An antibody Fv against a Sphingobium DOMON-like protein

The starting design was an antibody Fv that sat across a surface loop of its target, a DOMON-like domain-containing protein from Sphingobium. It touched the target through CDR-H2 and CDR-H3 of the heavy chain (HC) and CDR-L1 and CDR-L3 of the light chain (LC). All structures and binding outcomes here were computed predictions, and none was measured experimentally.

Target sequence: MDNIASLVCHPDTPTDTVTGIVVSGTRATGGFITVRYHVKGTIGHIALPAEMEPGRADGLWQTTCFELFTRDVGDIAYREYNFSPSRLWAAYGFADYRKGMHPIDIWAPRIEALHKSDELVVDVTFVSPRLGPQMIGACAVIEEKDGHKSFWALTHPPGKPDFHHPSCLAYELPASDGPATADANS

Starting design: VH: EVQLVESGGGVVQPGGSLRLSCVASGFTLSDNVINWVRQAPGKGLEWVAFVKFLFDRKYYAESVRGRFTISRDDSKNTVFLQMDSLRPEDTAIYYCAKEIDPDEQQYHYDILEHWGQGTLVTVSS VL: QSALTQPASVSGSPGQSITISCTGTTSDIGSNSYVSWYQQHPGKAPKAIIFDNSNRPSGISNRFSGSKFGNTASLTISGLQAEDEADYYCAAFTNSREYLFGGGTKVTVL

In silico complex, binder last:
């Protein structure tokens, strides 16, 4: 376990259902990234999307969804990855803050979600198209069965929840030393 | 109601200058993206420049880079286009246009949602 | 420097379907770019009718549909009506931070 951080619930979306989210992850050779989202709380109150065949889908953030933002250190352009407990996923590139959005091709991430009454663990393994040092934003949207949503991130800018804000990419991940396992089209 | 009103067009000789204004109402400029788009008589649309107000990033088409400058006055909710070293090929109706604000349904900018009526710039001797 | 290529004109009779193409280079609107479409009636400012290749803004008739395959986006107008007579422009924002329009297509309803 090389890297561990607690996510912060946005103050505008308080919840008693989720008491904490801890994110841990590693970067292996060849650009492999493994990330674990560990949610503690009353899991039976969370709207968990039904398990699906793995595949790309848009709009995953509209319900419970785990997210990763990556930016090459010193760059303006960035990427967003969405990981659903259903095994659906998405990957997008942006040329600037919320500008120039486009889907990017990656090999399908492996997503595994396991839950009990008091915890949900989501494990994701995927290959990043970038091997250099990265700024990382780890985020989660948690929808509850009553329709309430809470927004969790490493940090939050002032105002409404905004995972795309550059200040949310608060964790520096060192460069990967190995060759890329896949050349994802970005 | 979102509205954009351009003004400041007119007739000018080559090498001259004009300053266009785009007065916005129904929204504040903060967190918005405003474009200038021009249309020569009988021709198609050509993007000129935009400003993304968050982080104050300005982008220009190659044909105008170094000659045109976007600026703003937040107290008047107004975007400006300063046009210097004007050429006959700059003759056009100039529109300002607001991009859609991102939300849960529209995730990103990049769509020109609201347009002004345009102001005519004629560059001729 | 590059522009998106559209046919200069397309015509159809009332009730027909017509399709307008929009083609760019791979660096302009390759498989990754989202394309939008704008309708402009004479003397009016343009109006967005399609975004993200195939989505319609609120208030836009479902007679308008969009698709994209490779470097070519397409706008289809089904059930052609007199009010559809206008100029139509495709557009895309590129990774070089340029906003490109197509040359425009005049649609004539016969």
């Amino acid at each position: 376990m090389d890297n561990i951080a607690s996510l912060v619930c946005h103050p505008d979306t308080p919840t008693d259902t989720v008491t904490g989210i801890v994110v841990s992850g590693t970067r292996a050779t060849g650009g492999f990234i493994t990330v674990r989202y560990h949610v503690k709380g009353t899991i039976g109150h969370i709207a968990l999307p039904a398990e699906m065949e793995p595949g790309r889908a848009d709009g995953l953030w509209q319900t419970t969804c785990f997210e990763l933002f990556t930016r090459d250190v010193g760059d303006i352009a960035y990427r967003e990855y969405n990981f659903s407990p259903s095994r659906l996923w998405a990957a997008y590139g942006f040329a600037d803050y919320r500008k120039g959005m486009h889907p990017i091709d990656i090999w399908a991430p492996r997503i595994e979600a396991l839950h009990k009454s008091d915890e949900l663990v989501v494990d994701v393994t995927f290959v990043s198209p970038r091997l250099g040092p990265q700024m990382i934003g780890a985020c989660a949207v948690i929808e509850e069965k009553d329709g309430h949503k809470s927004f969790w991130a490493l940090t939050h800018p002032p105002g409404k929840p905004d995972f795309h804000h550059p200040s949310c990419l608060a964790y520096e991940l060192p460069a990967s030393d190995g060759p890329a396992t896949a050349d994802a089209n970005s | 109601e979102v509205q954009l009103v351009e003004s400041g067009g007119g007739v000018v000789q080559p090498g001259g200058s004009l300053r266009l204004s785009c007065v916005a109402s129904g929204f504040t400029l903060s967190d918005n993206v405003i474009n200038w788009v021009r249309q020569a008589p009988g021709k198609g649309l050509e993007w000129v420049a935009f400003v993304k107000f968050l982080f104050d990033r300005k982008y220009y088409a190659e044909s105008v880079r170094g000659r045109f400058t976007i600026s703003r006055d937040d107290s008047k909710n107004t975007v400006f286009l300063q046009m210097d070293s004007l050429r006959p090929e700059d003759t056009a109706i100039y529109y300002c246009a607001k991009e859609i604000d991102p939300d849960e349904q529209q995730y990103h900018y990049d769509i020109l949602e609201h347009w002004g009526q345009g102001t005519l710039v004629t560059v001729s001797s | 420097q590059s522009a998106l290529t559209q046919p200069a004109s397309v015509s159809g009779s009332p009730g027909q379907s017509i399709t307008i193409s929009c083609t760019g280079t791979t660096s302009d609107i390759g498989s990754n770019s989202y394309v939008s479409w704008y309708q402009q009636h004479p003397g009016k400012a343009p109006k967005a009718i399609i975004f993200d290749n195939s989505n319609r803004p609120s208030g836009i008739s479902n007679r308008f549909s969009g698709s994209k395959f490779g470097n070519t986006a397409s706008l289809t107008i089904s059930g052609l009506q007199a009010e559809d007579e206008a100029d139509y422009y495709c557009a895309a924002f590129t990774n070089s931070r340029e906003y490109l329009f197509g040359g425009g297509t005049k649609v004539t309803v016969l």

Numbering runs sequentially along each chain, not by an antibody scheme. Binder residues are marked HC or LC, and unmarked residues belong to the target.

The interface centred on the target loop from Asp96 to Pro103. Lys99 formed salt bridges with HC Glu99 and HC Asp110 and lay against the rings of HC Phe50, HC Tyr109 and LC Phe93. Asp96 paired with HC Lys52 and HC Arg57, while HC Tyr107 reached Trp61, Phe94 and Met101. Each mutant was made from the best design so far and compared with it.

As far as predicted binding went, HC p.Arg57Met was neutral, and it was not kept. The arginine had rested against Ile76 and formed a salt bridge with Asp96. Methionine touched Asp96 and Lys99 but had no charge to offer, which suggested that this salt bridge was dispensable.

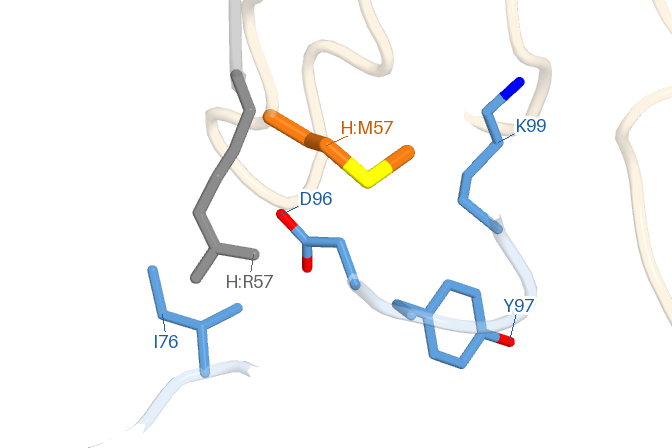
HC p.Arg57Met, with the old side chain in gray, the new one in orange, and target Ile76, Asp96, Tyr97 and Lys99 in blue. Throughout, dashed lines are the polar contacts of just the one model drawn; the text goes by what most predictions agree on, which may be fewer bonds.

Under LC p.Phe93Met, the predicted affinity moved sharply downward. The phenylalanine had lain against Lys99 and Gly100. The mutant could not be placed reliably on the target, so its contacts were unknown. A flat, rigid ring probably covered the lysine's carbon chain and the exposed glycine backbone better than a flexible methionine could.

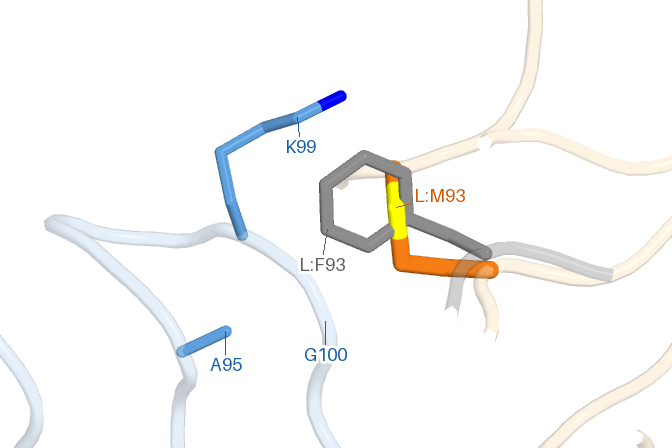
LC p.Phe93Met beside target Ala95, Lys99 and Gly100.

With HC p.Leu54Pro + HC p.Tyr109Leu, the computed affinity fell. The proline still met Tyr97, as HC Leu54 had. HC Tyr109 had stretched along Tyr97, Arg98 and Lys99 and shared a backbone hydrogen bond with Arg98, whereas its replacement only grazed Met101. Nearby, HC Glu104 and HC Tyr107 lost their polar links to the target. This pointed to a loosened CDR-H3, although neither change was tested alone.

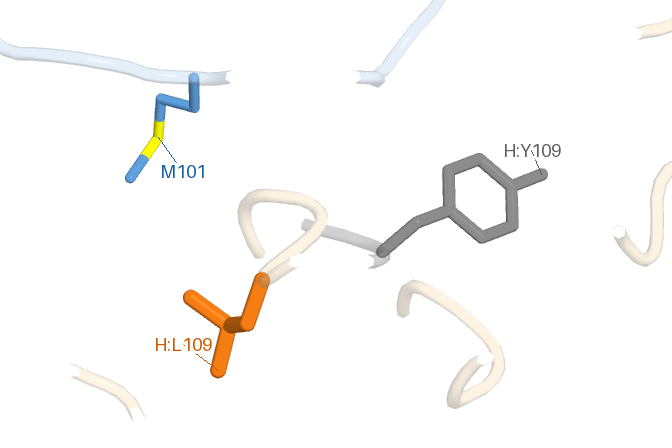
HC p.Tyr109Leu near target Met101, with the old binder overlaid on the new pose.

For modelled binding, HC p.Phe55Tyr made little difference and was set aside. Phenylalanine had touched Tyr97 and Pro166. Tyrosine kept only Pro166, which HC Leu54 now reached as well. The site appeared to have room for a hydroxyl but no particular use for it.

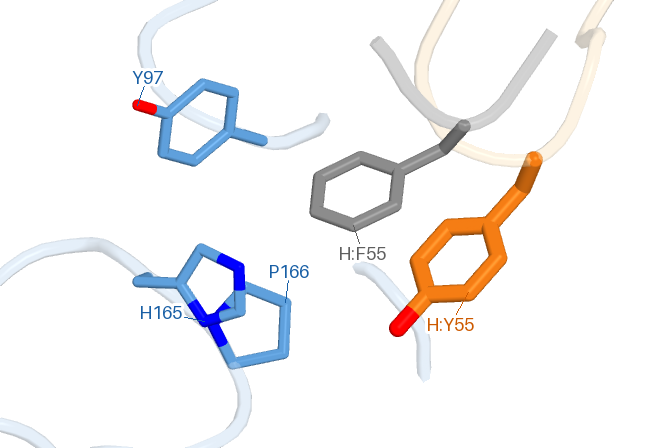
HC p.Phe55Tyr beside target Tyr97, His165 and Pro166.

Under HC p.Tyr109Arg + LC p.Tyr34Asn, the expected affinity dropped steeply. One tyrosine had covered Tyr97 to Lys99 and the other Met101 to Pro103, so the pair spanned most of the central loop. No dependable model of the complex emerged. Losing both rings and adding positive charge near Arg98 and Lys99 were plausible causes, but they could not be separated.

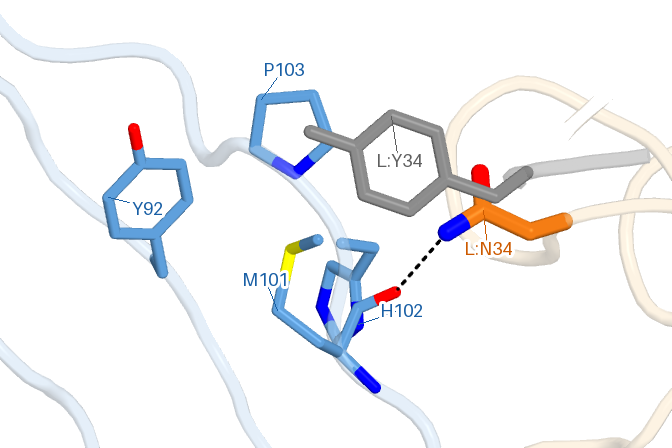
LC p.Tyr34Asn with target Tyr92, Met101, His102 and Pro103.

With HC p.Phe55Tyr + HC p.Asp110Asn, the predicted affinity fell a long way, and the starting design remained the best design so far. The first change had been neutral alone, so the second was the likely cause. HC Asp110 had made a salt bridge with Lys99 and a hydrogen bond to the Gly100 backbone. The mutant's placement was too uncertain to read, but asparagine has nearly the shape of aspartate, so the missing charge probably mattered.

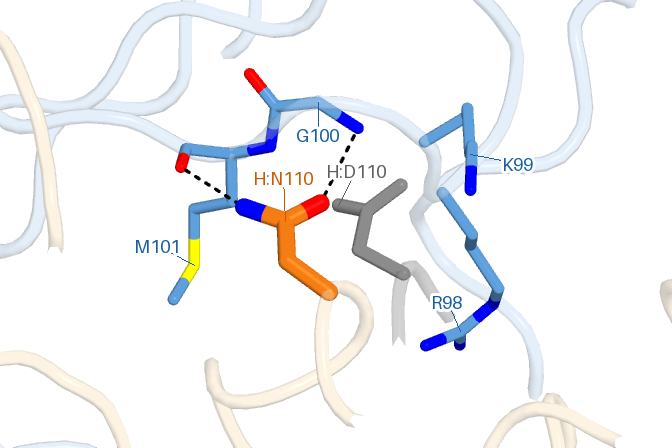
HC p.Asp110Asn with target Arg98, Lys99, Gly100 and Met101.

In terms of predicted binding, HC p.Tyr107Gln was beneficial, and it was carried forward. Glutamine kept the tyrosine's contacts with Trp61 and Met101 and its backbone hydrogen bond to Arg98. It exchanged Phe94 for Tyr92 and added a hydrogen bond to Glu80, while HC Phe55 gained contact with His165. This largely aromatic site thus held a polar partner, which a slender amide apparently served better than a bulky ring.

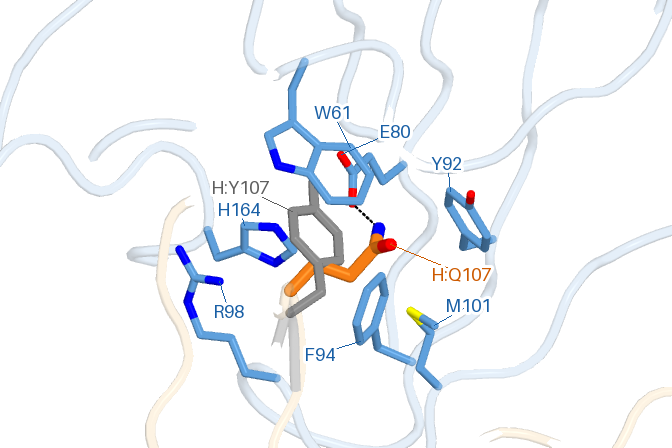
HC p.Tyr107Gln among target Trp61, Glu80, Tyr92, Phe94, Arg98, Met101 and His164.

Under HC p.Pro102Trp + HC p.Glu104Pro, the modelled affinity moved downward. Tryptophan kept the old contact with Arg98 and extended to Lys160, Pro161 and Asp162. The new proline met Phe151 and Pro161, but the glutamate's salt bridge with Lys149 and backbone hydrogen bond to Trp61 were gone. So were the links from HC Gln107 to Glu80 and from HC Lys52 to the charge of Asp96. The added packing and new hydrogen bonds seemingly did not repay these losses.

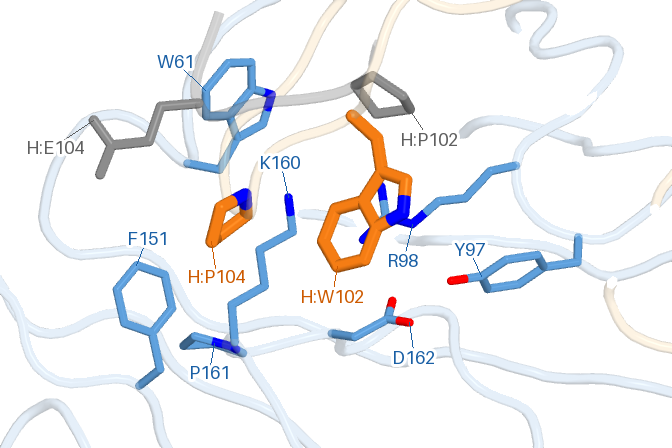
HC p.Pro102Trp + HC p.Glu104Pro with target Trp61, Arg98, Phe151, Lys160, Pro161 and Asp162.

With HC p.Gln107Pro + HC p.Tyr109Leu, the computed affinity fell sharply. Proline still touched Trp61 and Met101 but made neither hydrogen bond, to Glu80 or to Arg98, as might be expected of a residue with no polar side chain or backbone NH. Leucine held on to Arg98, backbone bond included, but no longer covered Tyr97 or Lys99. Both changes may have contributed.

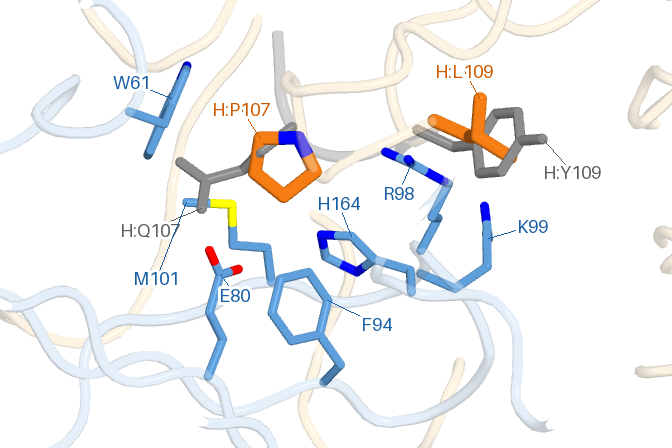
HC p.Gln107Pro + HC p.Tyr109Leu with target Trp61, Glu80, Arg98, Lys99 and Met101.

As far as modelled binding went, HC p.Tyr109Gln was detrimental. Glutamine preserved the contact and backbone bond with Arg98 but lost Tyr97 and Lys99, and the salt bridge from HC Lys52 to Asp96 also disappeared. This mutant isolated the position. Together with the leucine and arginine mutants, it suggested that the broad aromatic face mattered beyond the backbone pairing.

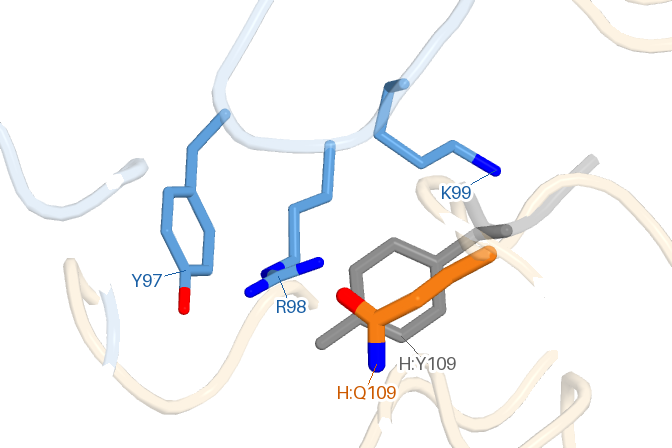
HC p.Tyr109Gln beside target Tyr97, Arg98 and Lys99.

Under HC p.Phe53Ile + LC p.Thr94Gly, the predicted affinity moved upward, and both changes joined HC Gln107 in the best design so far. Neither position touched the target consistently, before or after. Elsewhere, LC Tyr34 gained a hydrogen bond to Asp58, while packing against Tyr92, His102 and His165 was reduced. The contacts did not clearly explain the gain, though the binder's loops may have settled differently.

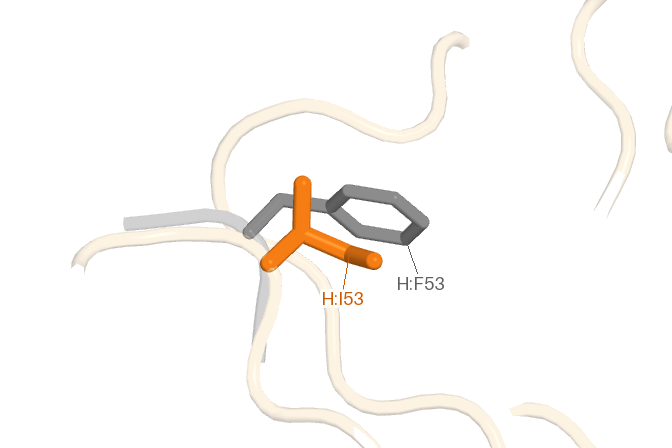
HC p.Phe53Ile, with no target residue near enough to be drawn.

With HC p.Tyr59Val, the expected affinity stayed about where it was, and the tyrosine was retained. Its hydrogen bond to Asp96 vanished, and the short valine found no lasting contact. HC Glu104 and HC Gln107 gained some packing, which may have compensated. Once again, a single polar link to Asp96 seemed expendable.

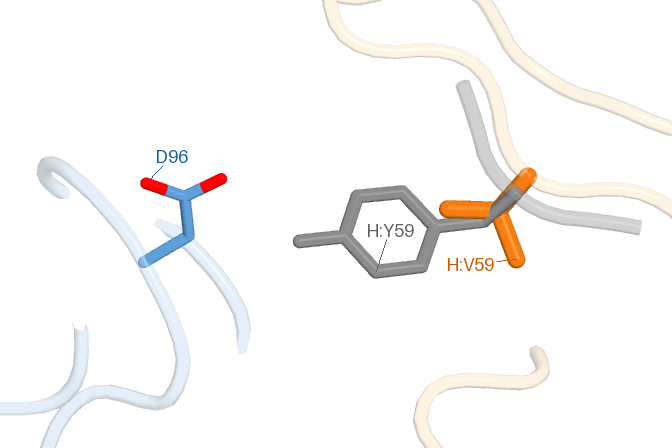
HC p.Tyr59Val near target Asp96.

For computed binding, HC p.Lys52Val + HC p.Phe55Trp was neutral, and the pair was not adopted. By this stage the lysine lay against Asp96 and Tyr97 without its original salt bridge, and valine only brushed Asp96 and Lys99. Tryptophan spread over Tyr97, His165 and Pro166, where phenylalanine had reached just Pro166. A loss and a gain may have cancelled, or both may have been small.

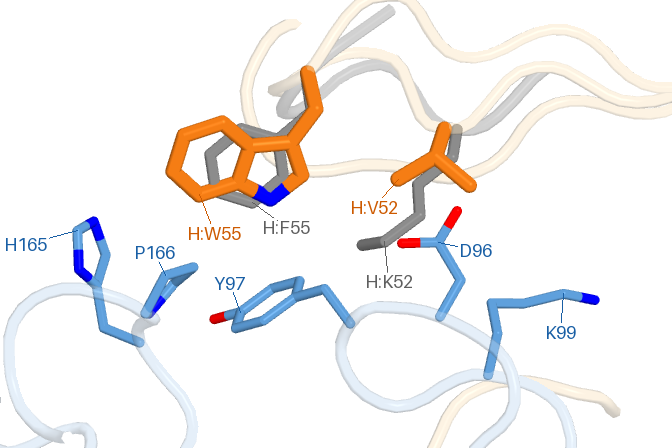
HC p.Lys52Val + HC p.Phe55Trp with target Asp96, Tyr97, Lys99, His165 and Pro166.

Under HC p.Lys52Leu + LC p.Asn32Arg, the modelled affinity moved upward, and both changes were kept. Leucine preserved the lysine's packing on Asp96 and Tyr97, which the shorter valine had not, suggesting that reach mattered more there than charge. The arginine lay against His102, whereas the asparagine had touched Pro103. Neither change could be credited alone.

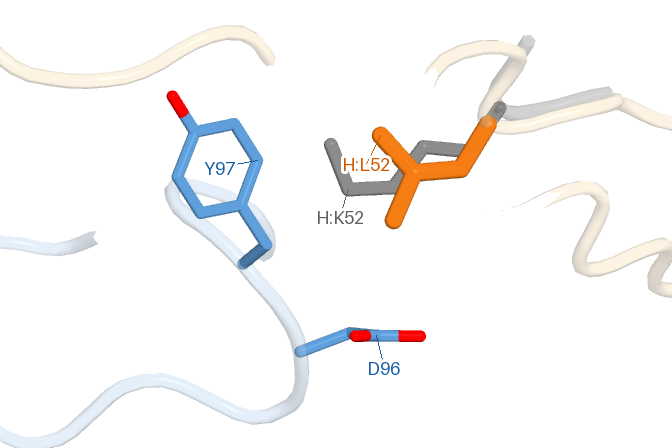
HC p.Lys52Leu beside target Asp96 and Tyr97.

That mutant was the best design overall. It carried HC p.Lys52Leu + HC p.Phe53Ile + HC p.Tyr107Gln + LC p.Asn32Arg + LC p.Thr94Gly and was predicted to bind far better than the starting design, with a confidently modelled interface.

Final design: VH: EVQLVESGGGVVQPGGSLRLSCVASGFTLSDNVINWVRQAPGKGLEWVAFVLILFDRKYYAESVRGRFTISRDDSKNTVFLQMDSLRPEDTAIYYCAKEIDPDEQQQHYDILEHWGQGTLVTVSS VL: QSALTQPASVSGSPGQSITISCTGTTSDIGSRSYVSWYQQHPGKAPKAIIFDNSNRPSGISNRFSGSKFGNTASLTISGLQAEDEADYYCAAFGNSREYLFGGGTKVTVL

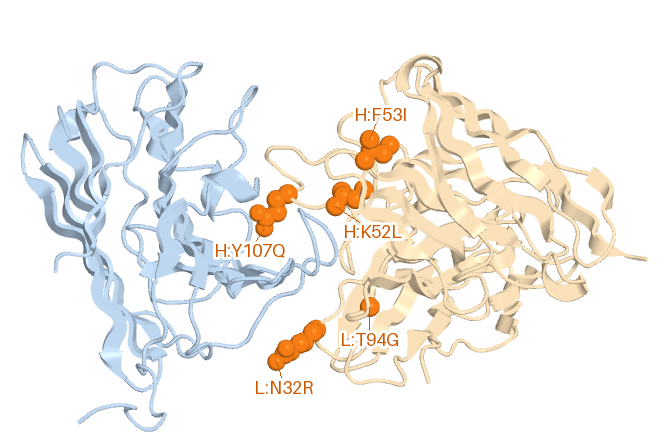
The whole final complex, with the target in pale blue, the binder in pale orange, and side chains that differ from the start as orange spheres.

Taken together, the predictions favored a binder that enclosed Lys99 with negative charges and aromatic rings. HC Asp110 and HC Glu99 supplied the charge, and HC Tyr109, LC Phe93 and HC Phe50 the rings, while LC Tyr34 continued the cover from Met101 to Pro103. Among these, the evidence was clearest for HC Asp110, HC Tyr109 and LC Phe93. Beside Trp61, the predictions preferred glutamine at HC 107, which in the final model hydrogen-bonded to both Glu80 and His164.

The side toward Asp96 and Pro166 was more forgiving, accepting other aromatics at HC 55 and the loss of a polar contact at HC 57 or HC 59. Leucine at HC 52 with arginine at LC 32 was favored as a pair, as was isoleucine at HC 53 with glycine at LC 94, outside the contact surface. The predictions argued against replacing the central rings with nonaromatic side chains, neutralizing HC Asp110, and using combinations that put proline at HC 104 or HC 107 at the cost of CDR-H3's polar contacts.